# Mutating a minibinder against a ferric reductase domain

The surface covered by this binder consisted of two extended stretches of target chain, with neighboring loops and helices that supplied aromatic side chains. The target was a ferric reductase NAD binding domain-containing protein from the Candida/Lodderomyces clade.

Target sequence: MKFIVVPQTGLARAHFKELDHQIELNKQVYIDGPYGGTFRDVTKFDKIVLVASGSGVTATIPFLSYVAQLHQQKSPLADNLKCVNFIWVVRHQKDIKWIEDELTKCQEVLGNKLQLDIRVCNYLVEMKKLDDKIDTEKSIESDEAAGVKLPITYGKPDVRAILNSLTTSFAKRNIIVCSGSNSMQTQVSQTASEFQSLVFNNDLRNTNVEEIYLHTECFGW

Starting minibinder, 63 residues: HHDDDDDRRGRRRLYDLTIKITPLGEGEGGMYLVEIYIHNADEADLDLSVRQQLQRVAQSAVN

Co-folded model of the target and the binder:
């Protein structure tokens, strides 16, 4: 299994920052299953919305990798899956390299079921690095030396507007998985609560929606 | 529906792991690839709950 992690604090973080090669460890661990995980099984939903900011993406990637693996294996657990929206708000374009290989693999497996939406907030810094050759409305390709072209949008995102734009494509059962800053979590939670009220009152324009479930995830942050 | 949740008591299992840690770049505060090889279970049989706990093991390995 592959995981992408950010060192948190302390002397171990300083040690790992200086590493230029692979380390190998052997370990025995006790794991409680299924107790320590998600309250709702993600495979019971037709649409999965993964929304993260910064290093919060380390919490949304396991959901994406899991459903991509189920789909690739033709598992019955993937039978409900209609769409995955993967929304990531990142400060700097260089940070996309953290996960671009995993995103590319998942895109190849899921095809048109996966919709990527990567937002880079600090576009003035990125523009200066590109020597004034910037087209802000087009996806600016990262270096082709990276071998992958991910769709990138520059500018401060309106998370509420992004989520509202998804309401027309909600399926019968939808999960929103959120991880990131307190501001991100607050905006997503408020917007999800509004959607839940609209579903309860039968006021959502897409009347086929039966459920919108919010899951907030915090891995070591 | 609370009756259905009572049978979800965890079954603790010992996992025998090899953990490989690889830097993903030169950036300050960069990310690491942590590969977990499980010797006594098939990865395909793991549910999301076990995968999330393995994510915490991977995080602990670099902290």
């Amino acid at each position: 299994m592959k995981f992408i992690v950010v060192p948190q604090t302390g002397l171990a973080r300083a040690h790992f920052k200086e590493l230029d090669h692979q380390i190998e460890l052997n370990k025995q661990v006790y794991i409680d299953g299924p107790y320590g995980g998600t309250f709702r099984d993600v495979t019971k939903f037709d649409k999965i919305v993964l929304v993260a900011s910064g290093s919060g993406v380390t919490a949304t990637i396991p959901f994406l990798s899991y459903v991509a693996q189920l789909h690739q294996q033709k598992s019955p657990l993937a039978d409900n899956l209609k769409c995955v929206n993967f929304i990531w708000v990142v400060r700097h374009q260089k940070d996309i390299k953290w996960i671009e290989d995993e995103l590319t693999k998942c895109q190849e497996v899921l095809g048109n079921k996966l919709q990527l939406d990567i937002r880079v907030c600090n576009y003035l810094v990125e523009m200066k690095k590109l020597d004034d050759k910037i087209d802000t409305e087009k996806s600016i390709e990262s270096d082709e030396a990276a071998g992958v072209k991910l769709p990138i949008t520059y500018g401060k995102p309106d998370v509420r507007a992004i989520l509202n734009s998804l309401t027309t494509s909600f399926a019968k059962r939808n999960i929103i998985v959120c991880s990131g800053s307190n501001s991100m979590q607050t905006q997503v939670s408020q917007t999800a609560s509004e959607f839940q009220s609209l579903v309860f009152n039968n006021d959502l324009r897409n009347t086929n929606v039966e459920e919108i479930y919010l899951h907030t995830e915090c891995f070591g942050w | 529906h609370h009756d259905d949740d009572d049978d979800r008591r965890g079954r603790r299992r010992l996992y025998d792991l090899t953990i490989k840690i690889t830097p993903l770049g030169e950036g300050e505060g960069g990310m690491y690839l942590v590969e977990i090889y499980i010797h006594n279970a098939d990865e395909a049989d793991l549910d999301l709950s076990v995968r999330q706990q393995l994510q915490r093991v991977a995080q602990s390995a670099v902290n």

The binder's first strand made backbone hydrogen bonds along target I23 to I31, and its second paired with target M1 to V5. Its C-terminal helix lay against target F3, I31, F63 and Y66. All structures and binding outcomes here were computed, and none was measured. Each variant was compared with its parent, the best design up to that point. Mutations always refer to the binder.

## Q52L

Predicted affinity fell sharply with Q52L. In the binder's helix, Q52 had touched target F63 and hydrogen-bonded to target E217. Leucine cannot make that bond, but the variant had no reliable model, so the cause of the drop remained uncertain.

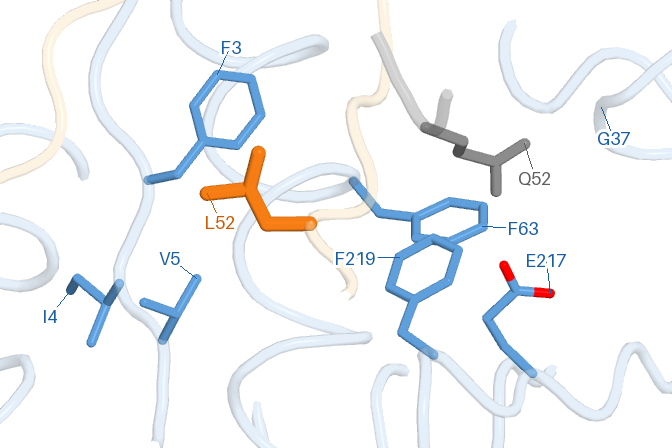
Q52L overlaid on the parent's pose near target F63 and E217, with the old side chain gray, the new one orange and target residues blue. Only one of the repeated predictions is pictured each time, with dashes for its possible hydrogen bonds; the text follows the consensus of the predictions, so the two can differ.

## P23N + R51E

The P23N + R51E variant ranked lower and could not be placed with confidence. P23, ending the first strand, had rested on target L19 and D20. R51, in the helix, had lain against target M1 and Y66 and hydrogen-bonded to Q69. A carboxylate may have suited those greasy neighbors poorly, though either mutation could have been responsible.

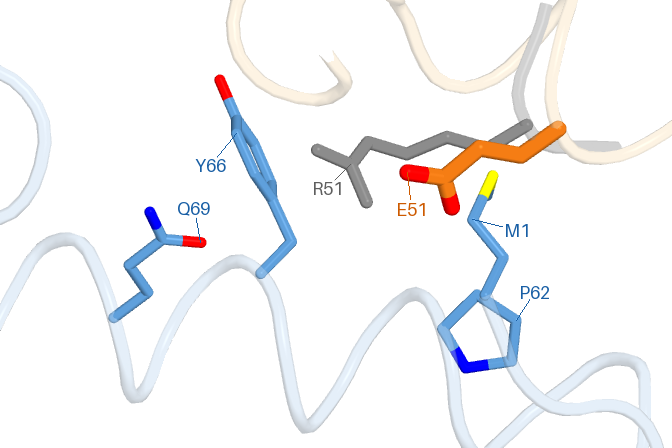
R51E with target M1, P62, Y66 and Q69.

## A44R + L54Y + A58P + V62N

Together, A44R + L54Y + A58P + V62N underperformed badly in silico, leaving no dependable pose. Loop residue A44 had been peripheral, whereas L54, A58 and V62 formed a nonpolar helix face over target F3, V5 and nearby residues. Proline disrupts helical hydrogen bonding, and the tyrosine and asparagine added polar groups to that face, so there were several plausible culprits.

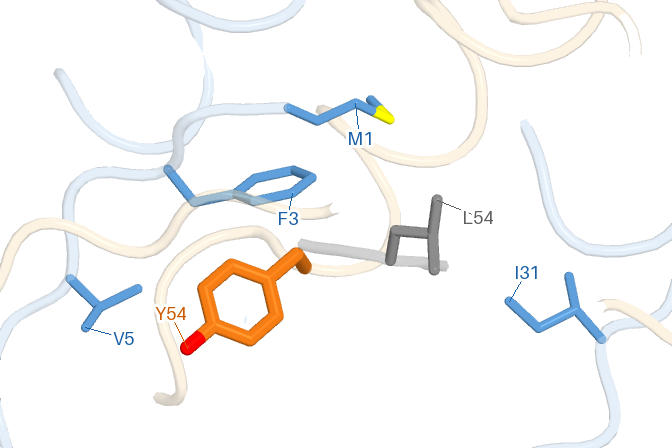
L54Y overlaid on the parent's pose, with target M1, F3, V5 and I31.

## A44L

A44L left predicted affinity essentially unchanged. The alanine had only grazed target Q69 and Q73, while the leucine contacted target I31. Other contacts were traded: binder L46 gained target M1 as binder E43 lost it. The changes apparently balanced, and the starting design remained the parent.

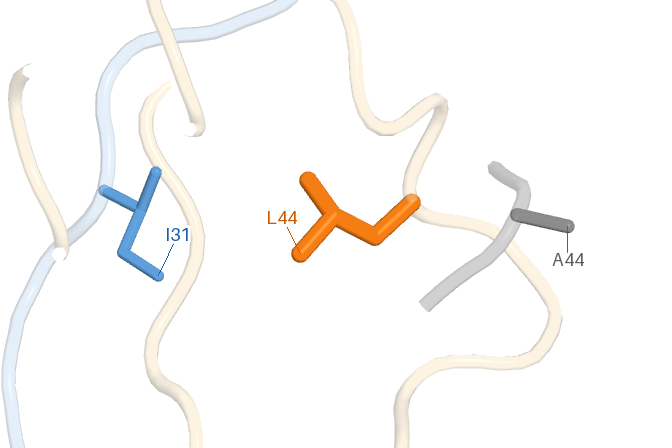
A44L and target I31, with the old binder overlaid on the new pose.

## L54F

L54F outperformed the parent in silico. The phenylalanine met the same target residues as the leucine, M1, F3 and I31, so its larger ring probably filled this hydrophobic site more completely. Binder Q55 also gained a hydrogen bond to the backbone of target T58. The mutation was carried forward.

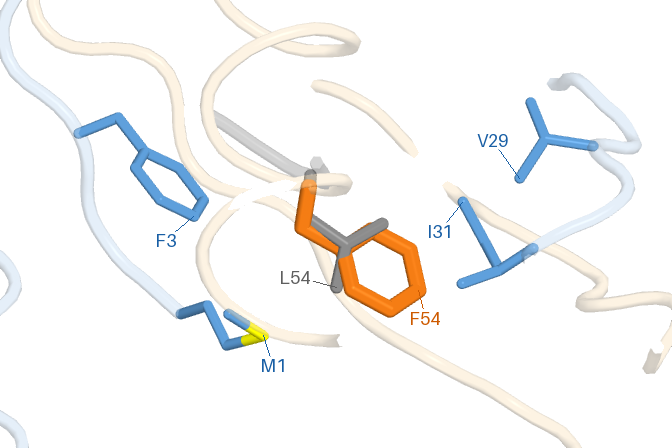
L54F among target M1, F3, V29 and I31.

## D47E

D47E was expected to hurt severely. The aspartate, in the loop just before the helix, had leaned on target P34. Glutamate keeps the charge and adds only a methylene, so length or local backbone preference may have mattered. With no trustworthy pose, the contacts offered no explanation.

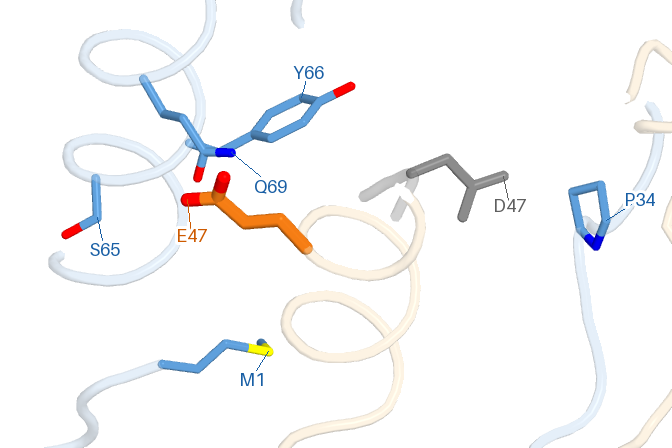
D47E overlaid on the parent's pose near target P34 and Y66.

## R51I + Q55R

Predicted affinity rose with R51I + Q55R. In this parent, R51 had contacted only target Y66, whereas the isoleucine reached M1 and F3 as well, a good chemical match for a nonpolar branch. R55 retained the glutamine's contact with target F3 and gave up F219 and the bond to T58. It gained target A59, a salt bridge to E217 and a hydrogen bond to the C218 backbone. This variant could not apportion the credit, and both mutations entered the parent.

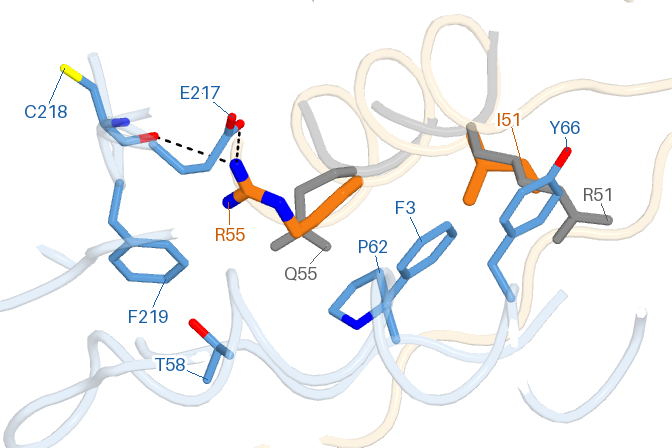
R51I + Q55R with target F3, Y66, E217 and C218.

## G25R + Q52L

G25R + Q52L ranked far lower, without a credible pose. Loop residue G25 had made no consistent target contact, although glycine can permit turns that arginine would strain. Q52 had been hydrogen-bonded to the backbone of target A59, beside F63 and E217. The two effects could not be separated.

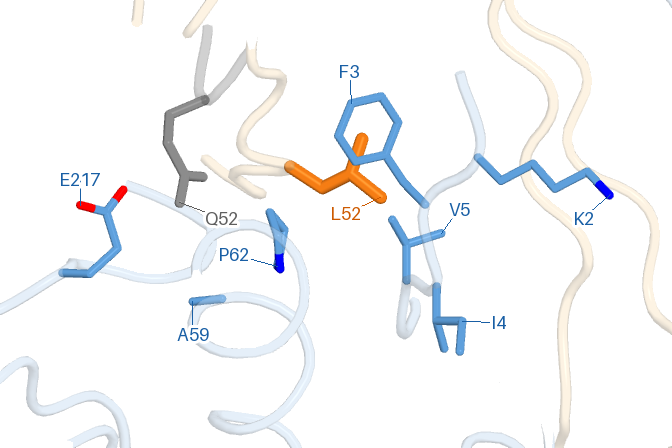
Q52L overlaid on the parent's pose near target A59, P62 and E217.

## R12N + L14V + Y15D + L48F

A steep fall in predicted affinity followed R12N + L14V + Y15D + L48F, and the complex could not be modelled reliably. On the first strand, R12 had formed a salt bridge with target D32, L14 had covered target Q28 and Y30, and Y15 had covered target I31. In the helix, L48 had nestled among target F39, V42, F63 and Y66. Shortening the strand's side chains may have cost packing, and phenylalanine may have crowded the helix site.

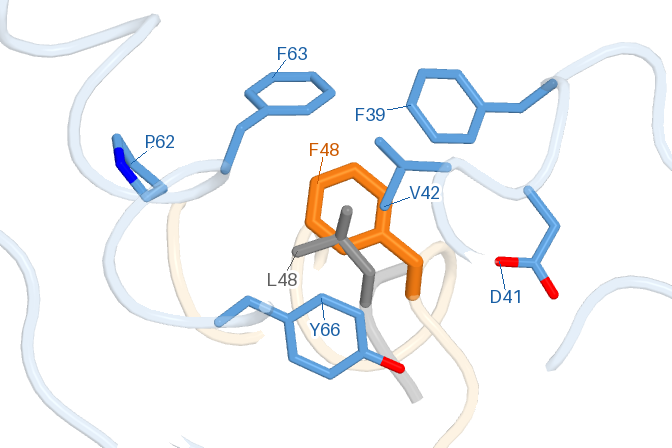
L48F among target F39, V42, F63 and Y66.

## R13Y + I19F + I51V + Q52T

The combination R13Y + I19F + I51V + Q52T underperformed by a wide margin in silico. Both strand positions kept their backbone bonds, but F19 lost the isoleucine's packing against target L25 and K27. In the helix, V51 kept target M1 and gained P62 while losing F3 and Y66, and T52 scarcely reached the target. Strand pairing alone seemed unable to offset poorer side-chain fit.

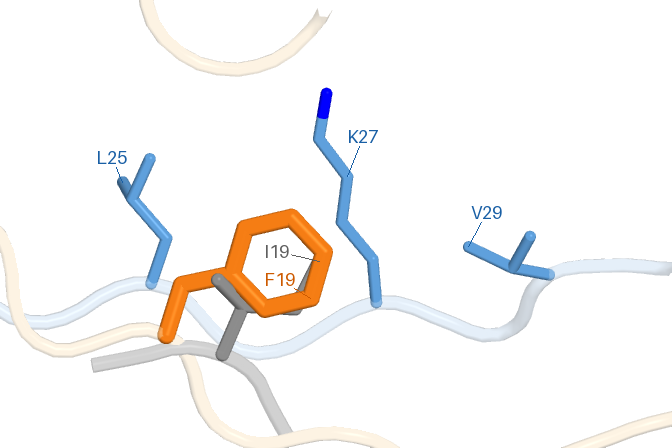
I19F beside target L25, K27 and V29.

## F54L + A61P

F54L + A61P was expected to hurt greatly. The restored leucine touched target F3 and I31 but lost M1, in keeping with the earlier preference for phenylalanine. P61 met target F16 more closely than alanine had and made a backbone hydrogen bond to target K27, yet proline may also have distorted the end of the helix.

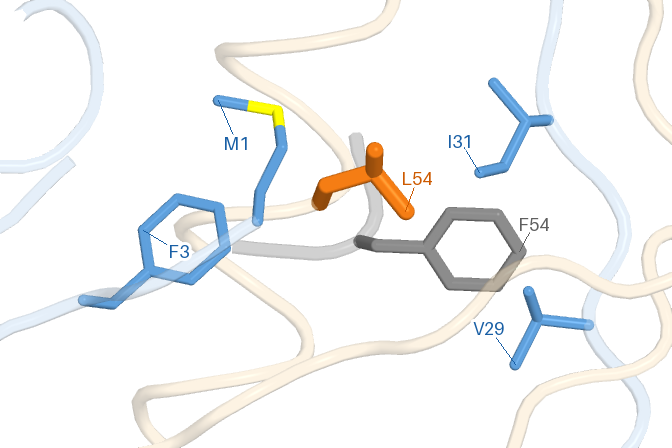
F54L with target M1, F3, V29 and I31.

## L46V

On its own, L46V ranked much lower. The valine, in the loop before the helix, kept the contact with target M1 and added Y66. Elsewhere, binder L33 and E35 lost target K2, and binder E43 lost its hydrogen bond to the M1 backbone. The shorter, β-branched residue may have shifted the loop and loosened the hold on the target's N-terminus.

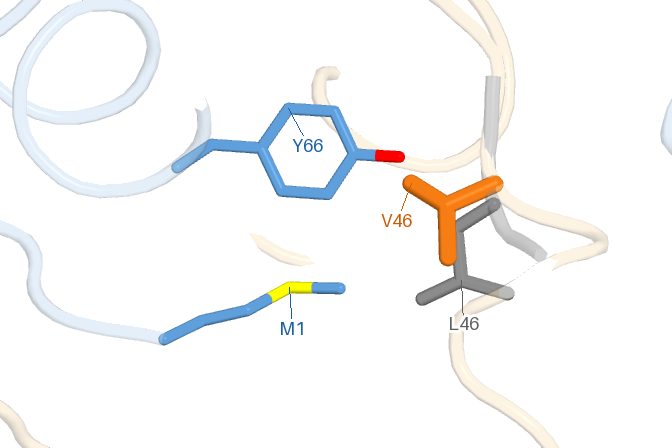
L46V with target M1 and Y66, the old binder overlaid on the new pose.

## P23F + Q53F

Predicted affinity declined with P23F + Q53F. F23 exchanged the proline's contacts with target L19 and D20 for K17 and gained a backbone bond to H21. In the helix, F53 kept target I31 and added V29, but lost the glutamine's hydrogen bond to the D32 backbone. Binder I19 and I21 also lost packing, suggesting that the rings' new contacts came at the expense of the existing fit.

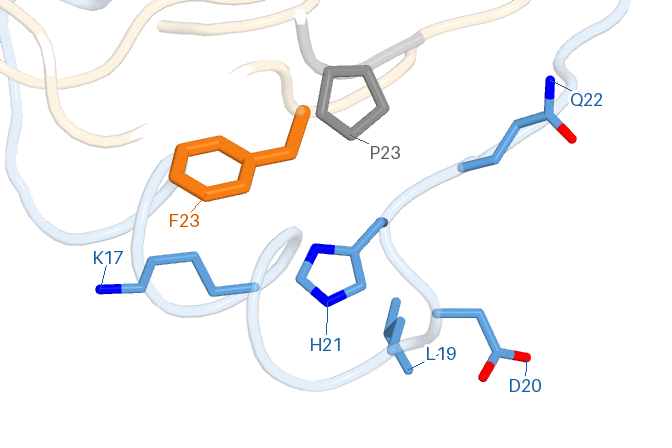
P23F near target K17, L19, D20 and H21.

## I51F

I51F underperformed heavily in silico. The ring kept target F3 but moved from M1 and Y66 to P62 and F63, and binder E43 lost its hold on target M1. Hydrophobicity alone was apparently insufficient here: isoleucine seemed to have the size and shape to span M1, F3 and Y66.

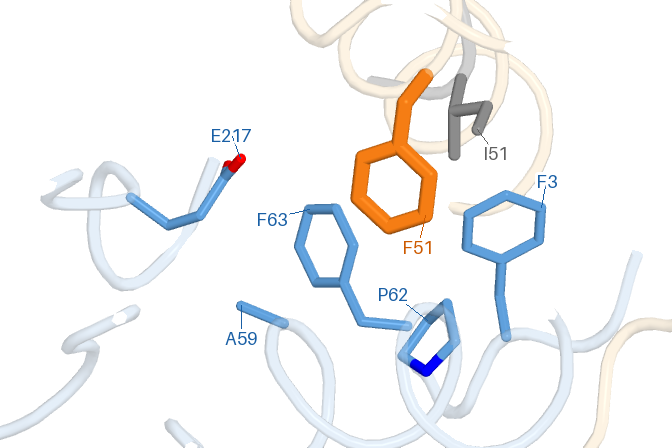
I51F with target F3, P62 and F63, the old binder overlaid on the new pose.

## G30V + L33Q

G30V + L33Q ranked below the parent. Loop position 30 merely brushed target V5 to P7 with either residue, and strand position 33 still touched target K2. Binder E35 lost K2, but the contacts explained little. Valine might have strained the loop, or glutamine weakened the strand.

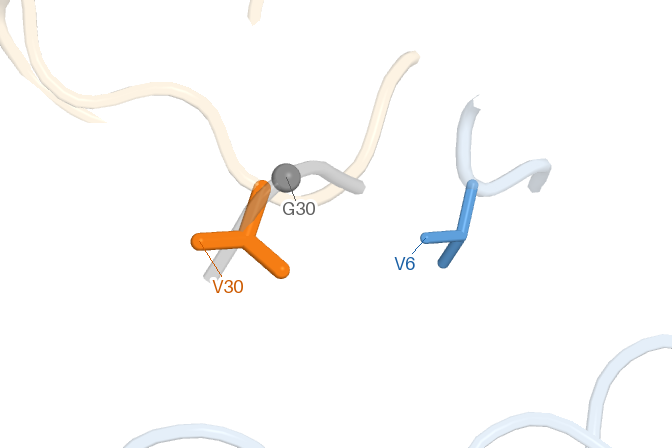
G30V beside target V6.

## R55N

R55N ranked level with the parent, which kept its arginine. The asparagine lost the salt bridge to target E217 and the bond to C218, but kept F3, gained F219 and hydrogen-bonded to the T58 backbone. The salt bridge therefore appeared dispensable, which pointed to R51I as the likelier source of the earlier joint gain.

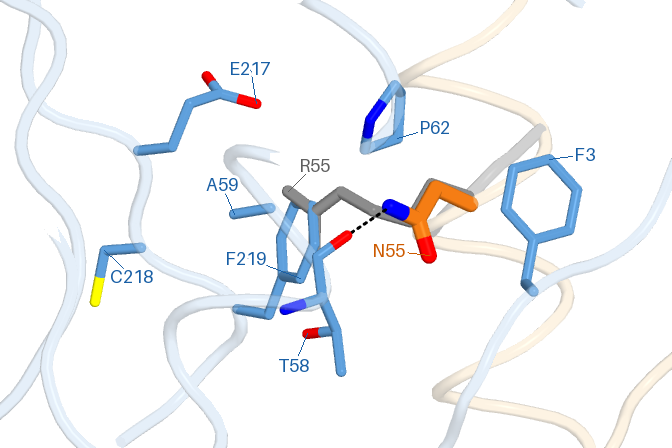
R55N near target F3, T58, E217 and F219.

## R11G + H39N + Q52L + A61L

R11G + H39N + Q52L + A61L outperformed the parent in silico, and all four mutations were kept. G11 preserved the arginine's backbone bond to target G33 while losing Y35. Loop position 39 remained without a lasting target contact, and L61, like the alanine, only skimmed the surface near target F16. L52 kept target F63 but lost E217 and the bond to A59, while binder R55 gained a bond to the T58 backbone.

The contacts did not account for the gain, and no single mutation could be credited. Because Q52L had appeared in two much poorer variants, its effect probably depended on the surrounding sequence.

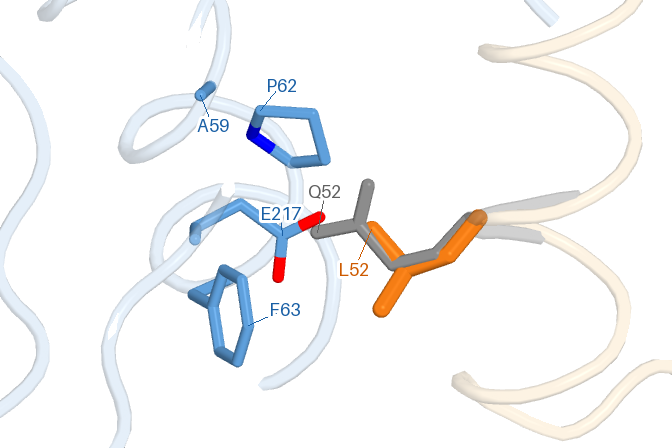
Q52L with target A59, P62, F63 and E217.

## The resulting design

This last variant was the best overall, ranking far above the starting design with a confidently predicted interface. It carried R11G + H39N + R51I + Q52L + L54F + Q55R + A61L.

Final sequence: HHDDDDDRRGGRRLYDLTIKITPLGEGEGGMYLVEIYINNADEADLDLSVILQFRRVAQSLVN

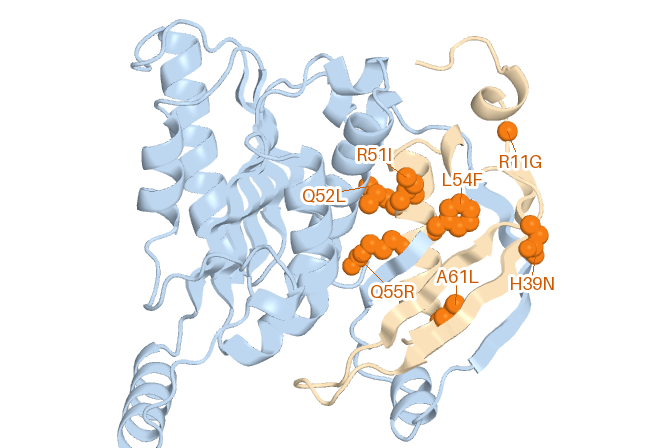
The final complex, with the target pale blue, the binder pale orange and side chains that differ from the start as orange spheres.

## What the target wants from a binder

The predictions favored a binder that paired its backbone with both target strands and packed closely fitted nonpolar side chains against target M1, F3, I31 and Y66. The clearest preferences were phenylalanine at binder position 54, isoleucine at 51 and leucine at 46, all touching target M1, together with aspartate at 47 beside target P34. Binder Y15, I19, L48 and Q53 also carried the interface, though they were changed only in combinations.

Binder position 55 accepted either arginine or asparagine, and position 44 either alanine or leucine. At 52, leucine against target F63 was favored only alongside the other final mutations. The predictions argued against phenylalanine at 51, valine at 46 and glutamate at 47. With less certainty, they also disfavored prolines in the helix, polar groups on its nonpolar face and replacement of loop glycines 25 and 30.